Client: The target is a bacterial DUF6966 domain-containing protein.

Target sequence: MSSKDIVLSDLKLAIEQLCLHLKIDKSCIWTDHFERQLKQINDLIEYGYVEENLYELSSSVRAVYGGMGSFNDYYYPHQSKERNELIKKYGSSRDLSSKVYDLALKLKQSD

Starting minibinder sequence: NLRVLTPREKEFSAHMRRVLESFLAEGVDPAAAREGLRAIDAGDFDRSLALYRRVGRAFEARQ

Folding the sequences together gives this model.
Amino acid sequence: MSSKDIVLSDLKLAIEQLCLHLKIDKSCIWTDHFERQLKQINDLIEYGYVEENLYELSSSVRAVYGGMGSFNDYYYPHQSKERNELIKKYGSSRDLSSKVYDLALKLKQSD
Amino acid sequence: NLRVLTPREKEFSAHMRRVLESFLAEGVDPAAAREGLRAIDAGDFDRSLALYRRVGRAFEARQ
């Protein structure tokens, strides 16, 4: 088991947890993006990968984080019991978003 | 002069309107929220984004 296998597994989990938050907001425009990343991650885990696949995944995941009006500017204003339960169990969507970004960067790092 | 918005900026402006309307209804920085909504109506993306971020930070500070 490589260190990149661990990063992929951790990234999958973080994105799954982030998507639980995003799905509370039915109008969220980034949910489909992250679901597509999960599909790609599952393919890499199941069928294997080469370094180029990890670099492409890293770039794709991080593509929504830069610039004005990016995912970094996403706020969901409603307070709800469901949101509070997700925060207790998995942490805030803000913290999960940062974790996703950091894990995606690790895909490009040398061991 | 106001610049022409990209399709992504127009889509994000719709998101900002929905969020600012919610924050205004909850009383989160209502002066900035109203001004942000006026900036969206005027097509002033840069100003609307700055006000949207201010109101969003005010909301998170209440958590």
């Amino acid at each position: 088991m490589s260190s990149k296998d661990i990063v992929l597994s951790d990234l999958k989990l973080a994105i799954e947890q982030l998507c639980l938050h995003l799905k509370i907001d039915k109008s969220c425009i980034w949910t489909d993006h992250f679901e597509r990343q999960l599909k790609q991650i599952n393919d890499l885990i199941e069928y294997g990968y080469v370094e180029e696949n990890l670099y492409e995944l890293s770039s794709s995941v991080r593509a929504v984080y830069g610039g004005m009006g990016s995912f970094n500017d996403y706020y969901y204003p409603h307070q709800s019991k469901e949101r509070n339960e997700l925060i207790k169990k998995y942490g805030s969507s803000r913290d999960l978003s940062s974790k996703v970004y950091d894990l995606a960067l690790k895909l490009k790092q040398s061991d | 002069n106001l610049r022409v918005l990209t399709p992504r900026e127009k889509e994000f402006s719709a998101h900002m309107r929905r969020v600012l309307e919610s924050f205004l209804a909850e009383g989160v920085d209502p002066a900035a929220a109203r001004e942000g909504l006026r900036a969206i109506d005027a097509g002033d993306f840069d100003r609307s984004l700055a006000l949207y971020r201010r109101v969003g930070r005010a909301f998170e500070a209440r958590q």

Consultant: All structures and binding effects discussed here are computed predictions, not measurements.

Client: Might the binder mutant A25->K be expected to bind the target more poorly?

Consultant: No; predicted binding is similar. A25, in the binder's first helix, has no stable target contact to lose. The lysine mutant cannot be placed reliably on the target, and the starting design remains the current lead.

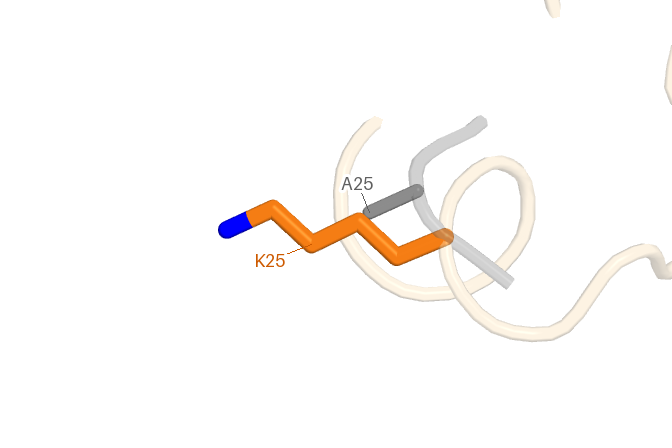
Binder edit A25->K, with the old side chain gray and the new one orange; target residues, blue in close-ups, are too distant to appear. These views use one predicted model apiece and draw its polar contacts as dashes; the description keeps to bonds found in a majority of the models.

Client: Is F12->D/F23->L/F45->R an upgrade over the current lead?

Consultant: No, it's a predicted downgrade and is dropped. In helix 1, binder F12 rests against target W30, G69 and D73, and F23 against target P77; in helix 3, F45 meets target M68. The mutant's placement is uncertain. Swapping two contacting rings for charges probably costs nonpolar packing, though no single edit can be blamed.

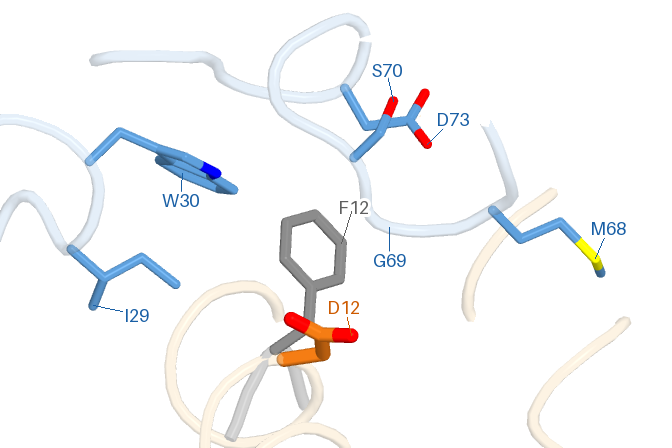
F12->D laid onto the earlier pose, near target W30, G69 and D73.

Client: Explain what R18->H/V19->Y/G56->R does to binding.

Consultant: It is predicted to impair binding. In helix 1, binder R18 forms a salt bridge with target D25, and V19 touches target P77; G56 in helix 3 grazes target Y75. Tyrosine and arginine may crowd these spots, but the edits come together and the new contacts are unresolved.

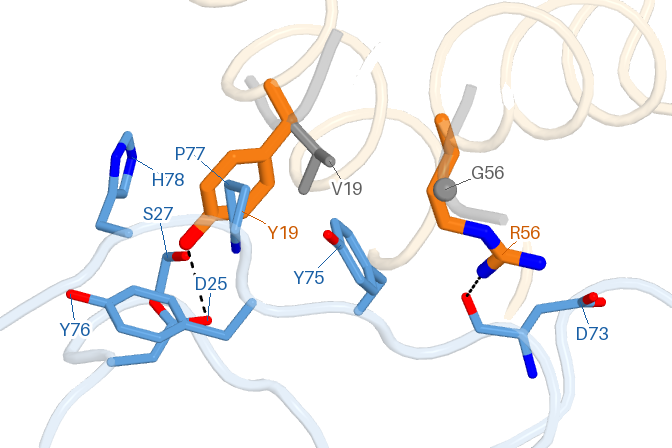
V19->Y and G56->R, with target residues including Y75, Y76 and P77.

Client: Might E11->L/F12->R/R53->Y be expected to bind more poorly?

Consultant: Yes, poorer binding is expected. Binder E11, in helix 1, only brushes target I29. The other edits remove the ring beside target W30 and the salt bridge from helix 3 to target D73. Either loss could matter, and no dependable arrangement emerges for the mutant.

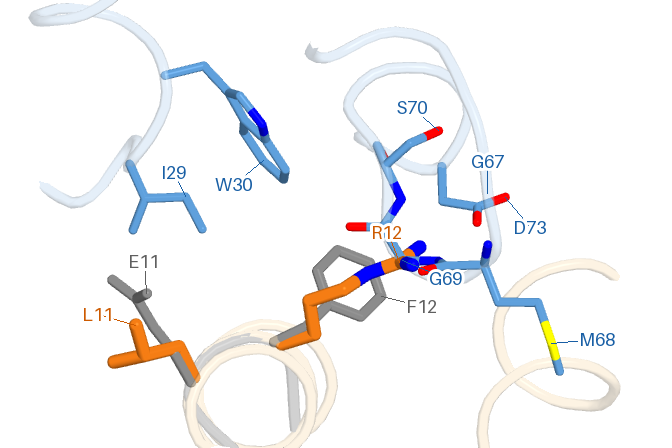
F12->R and E11->L overlaid on the earlier pose, near target I29, W30 and D73.

Client: Is S22->Q an upgrade for binding?

Consultant: No, it's a sideways move in the predictions, so it isn't kept. Binder S22, in helix 1, lies against target P77 and hydrogen-bonds to target H78. Glutamine is longer but also able to hydrogen-bond, which may explain the tolerance, although its contacts are uncertain.

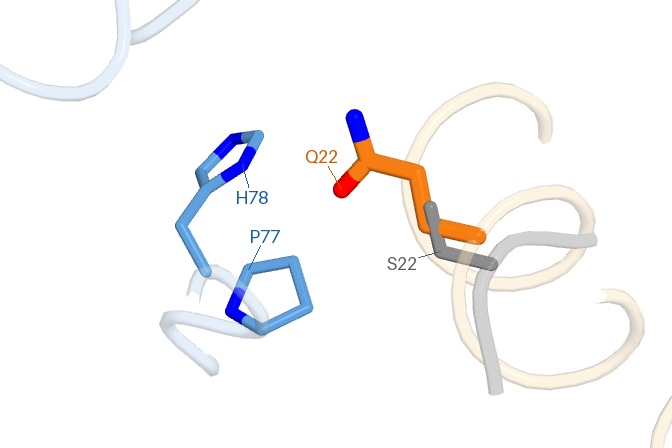
S22->Q beside target P77 and H78.

Client: What does F23->I do to binding?

Consultant: It leaves predicted binding about unchanged, and phenylalanine stays. Binder F23 covers target P77, whose nonpolar ring could plausibly accept isoleucine too. That is an inference, since the mutant has no trustworthy bound structure.

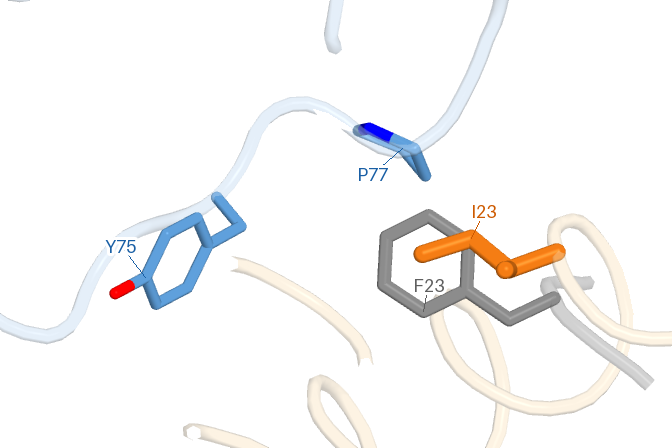
F23->I beside target Y75 and P77.

Client: Might E11->L alone be expected to weaken binding?

Consultant: No; modelled binding is similar. Binder E11 has just a glancing contact with target I29, and where leucine would sit is unclear. This suggests that the earlier setback involving this edit owes more to F12->R, R53->Y or both.

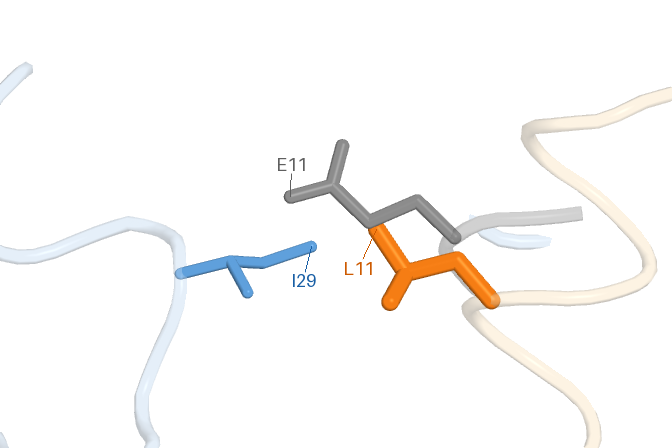
E11->L next to target I29.

Client: Is R53->F an upgrade over the current lead?

Consultant: No, it's a computed downgrade. Binder R53, in helix 3, pairs its positive charge with target D73. The mutant's geometry is in doubt, but phenylalanine cannot form that salt bridge, so the target's carboxylate probably loses a useful partner.

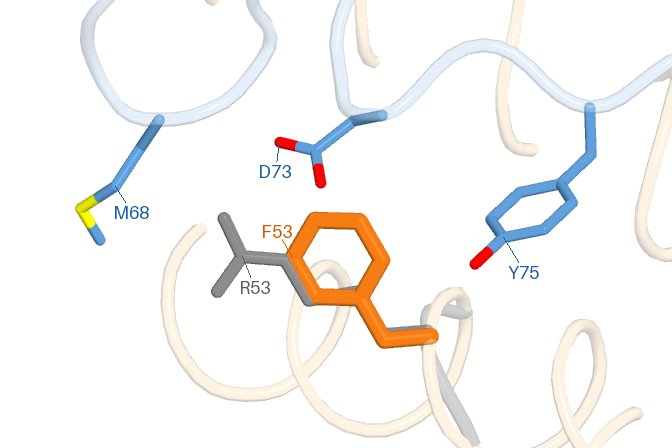
R53->F laid onto the earlier pose, with target M68, D73 and Y75.

Client: Explain what R18->F does to binding.

Consultant: It leaves binding much the same in the prediction, so the current lead stands. Binder position 18 trades its salt bridge with target D25 for packing against target P77. Either the new contact compensates, or this salt bridge contributes little.

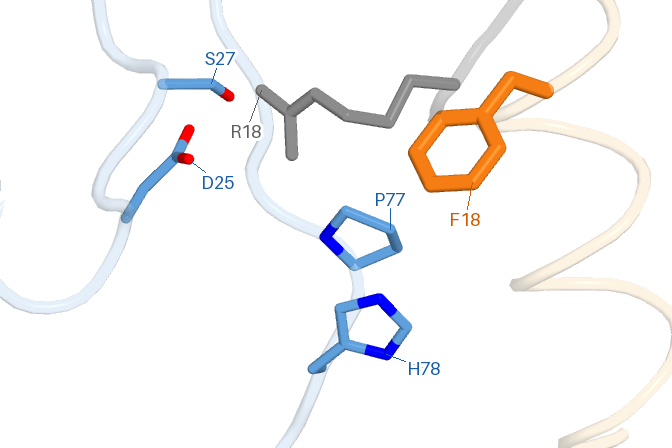
R18->F with target D25, S27, P77 and H78.

Client: Might P7->E/F23->W/D46->E be expected to bind more poorly?

Consultant: No; it is predicted to bind better and becomes the current lead. Binder W23 keeps the contact with target P77, and its larger ring also reaches target Y75. In helix 3, E46 settles against target M68, which the shorter aspartate only skims. Position 7, in helix 1, makes no lasting contact either way.

Elsewhere, binder Q63 gains a hydrogen bond to target Q79, while binder F59 leaves target Q79 and R83. The longer reach at 23 and 46 is a plausible cause, but neither edit is isolated.

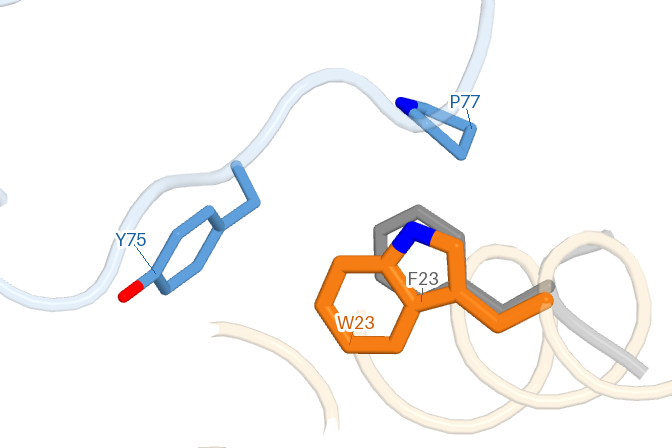
F23->W alongside target Y75 and P77.

Client: Is R8->E an upgrade over this new lead?

Consultant: No, a downgrade is predicted. Binder R8, in helix 1, hydrogen-bonds to the backbone of target G69. Arginine can donate to a backbone carbonyl and glutamate cannot, which may explain the result, though the mutant's position is poorly defined.

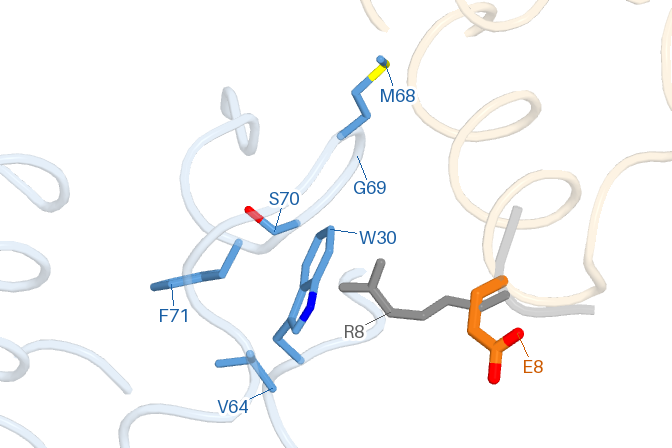
R8->E near target W30, M68, G69 and S70.

Client: Explain what R8->T/W23->V/G56->M does to binding.

Consultant: It is expected to impair binding severely. The binder gives up the arginine that reaches target G69 and the broad ring across target Y75 and P77, while adding bulk at 56, close to that same tyrosine. Lost reach and crowding could both contribute; no reliable complex is available to distinguish them.

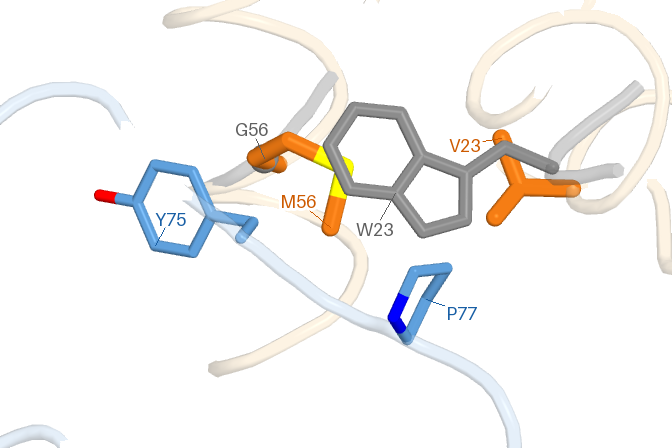
W23->V and G56->M with target Y75 and P77.

Client: Might A32->V be expected to bind more poorly?

Consultant: No; better binding is predicted, and the edit joins the current lead. Binder position 32, in helix 2, has no persistent target contact as alanine or valine. Binder F59 gains packing against target H78, so the effect may be indirect, but the contacts don't really explain it.

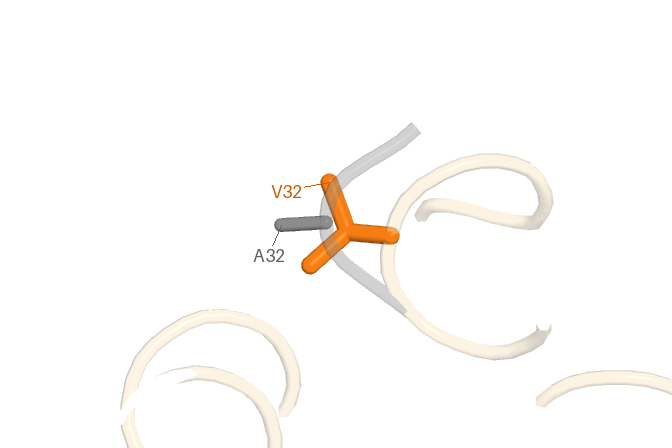
A32->V, with no target residue near enough to draw.

Client: Is R8->I/E26->L/F45->L an upgrade?

Consultant: No, it's a large predicted downgrade. In helix 1, binder R8 and E26 hydrogen-bond to the target's G69 backbone and H78, respectively, which nonpolar side chains cannot do. Leucine at 45 may also cover target M68 less well than phenylalanine. The mutant's contacts are unresolved, as is each edit's share.

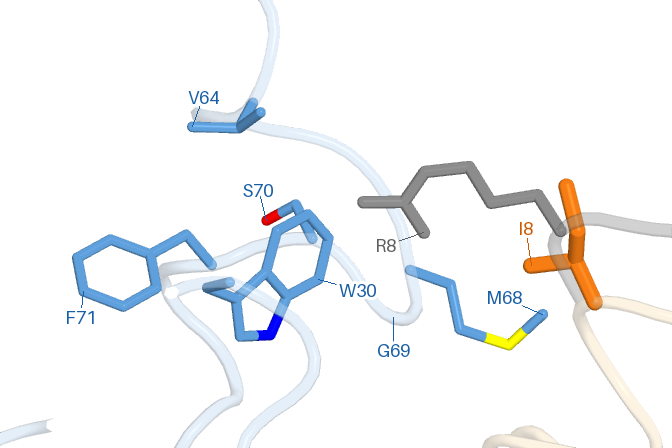
R8->I near target W30, G69 and F71.

Client: What does E11->M/R18->A/E26->L do to binding?

Consultant: It impairs modelled binding. In the current lead, these helix 1 residues touch target I29, target D25 and S27, and target H78, respectively. None of the replacements holds a steady contact, the binder shifts, and its S22 loses packing against target P77. Together, the charged side chains may help to position the helix.

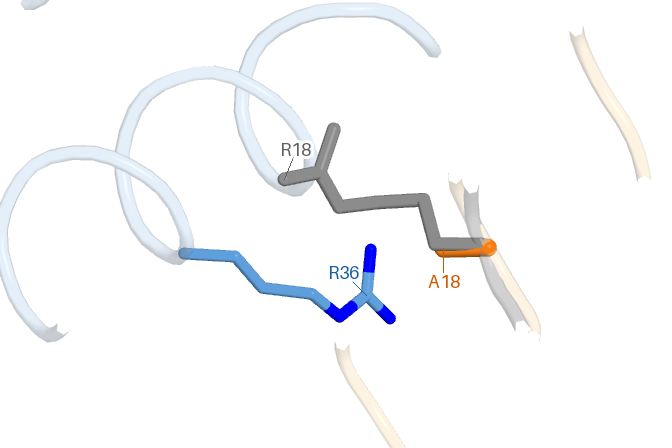
R18->A, with the old binder laid onto the new pose and target R36 drawn.

Client: Might R8->E be expected to bind more poorly now that the binder carries V32?

Consultant: Yes, far poorer binding is expected. The bond to the target's G69 backbone disappears, glutamate finds no stable partner, and binder E11 comes away from target I29. A loss in both backgrounds supports the idea that R8 anchors this end of helix 1.

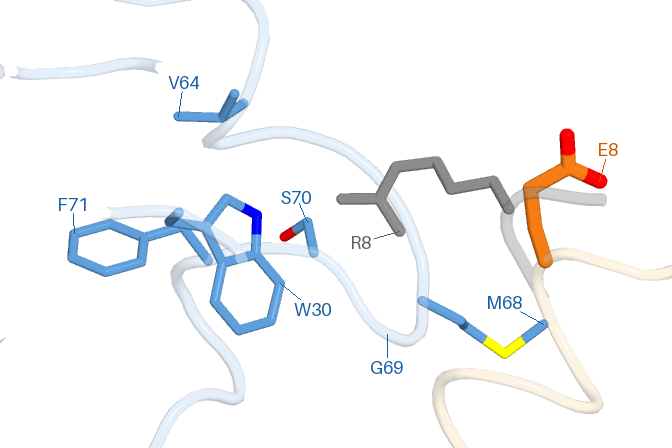
R8->E with target residues including M68, G69 and S70.

Client: Is E60->L an upgrade over the current lead?

Consultant: No, it's a steep downgrade in predicted binding. Binder E60, in helix 3, lies along target Y75 and forms a salt bridge with target R94. Leucine might manage the packing but cannot supply the charge, which is the likely problem, although the mutant can't be placed with confidence.

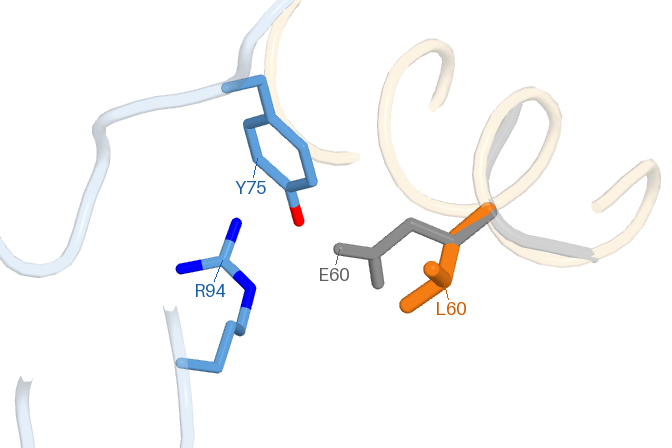
E60->L overlaid on the earlier pose, with target Y75 and R94.

Client: Explain what V19->A does to binding.

Consultant: It greatly enhances predicted binding and is carried forward. Binder A19 still touches target P77. Binder R57 now meets target Y75, and binder Q63 hydrogen-bonds to target R83. Meanwhile, binder R18 loses its salt bridge to target D25, and binder Y52 its packing against target D73.

The smaller side chain may let the helices seat better around the proline. That would fit the poorer result with V19->Y, though other edits accompany that one.

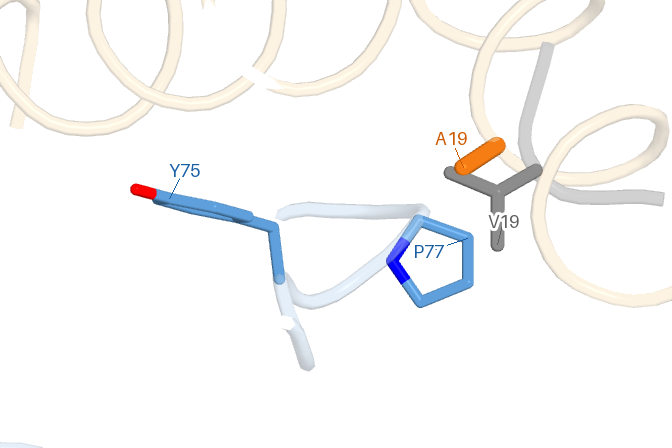
V19->A beside target Y75 and P77.

Client: Might N1->Q be expected to bind more poorly?

Consultant: No; computed binding is similar, and the edit isn't adopted. Neither amide side chain, in the binder's N-terminal loop, engages the target consistently. Binder F59 picks up a contact with target Y76, without evident benefit.

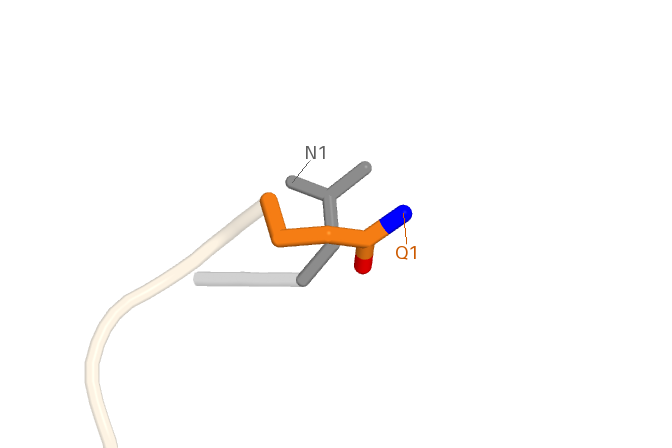
N1->Q, with no target residue within drawing distance.

Client: Which design comes out best overall?

Consultant: The one carrying P7->E/V19->A/F23->W/A32->V/D46->E. It is predicted to bind far better than the start, and its interface is modelled with confidence.

Final sequence: NLRVLTEREKEFSAHMRRALESWLAEGVDPAVAREGLRAIDAGDFERSLALYRRVGRAFEARQ

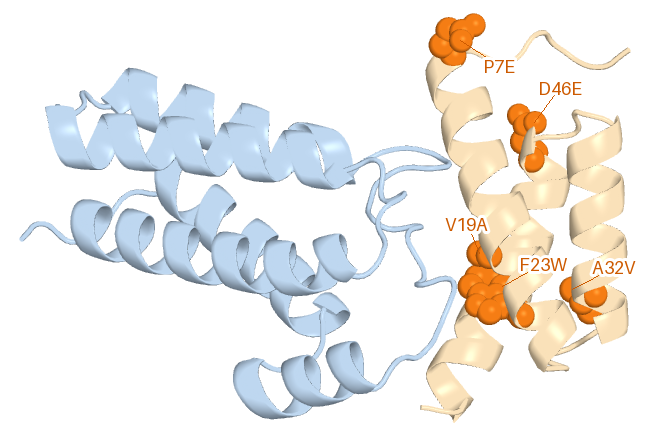
The whole final complex, with the target pale blue, the binder pale orange and side chains that differ from the start as orange spheres.

Client: What does this target want from a binder?

Consultant: The predictions favor a close fit of helices 1 and 3 around the target loop from M68 to Q79. At target P77, that means a small side chain at binder position 19, the clearest single gain. Nearby, binder W23 covers target Y75 and P77 and, in the final design, hydrogen-bonds to the backbone of target Y76 and P77, though its benefit is seen only alongside other edits.

They also favor specific polar partners, each supported by a single edit: binder R8 for the target's G69 backbone, binder R53 for target D73, and binder E60 for target R94. The R8 bond is not among the final design's steady contacts, so its role there is less certain. Aromatic binder F12 and F45, against target W30 and M68 respectively, look worth keeping, on evidence from combined edits. Binder H15 and Y52 also contact the loop but are untested, and V32 is favored for unclear reasons.

The predictions argue against reversing the charge at binder position 8, putting nonpolar residues at 53 or 60 and, more tentatively, adding charge at 12 or bulk at 19 and 56. Binder positions 11, 18 and 22 each tolerate a single substitution, but stripping the charges from 11, 18 and 26 together is expected to weaken binding.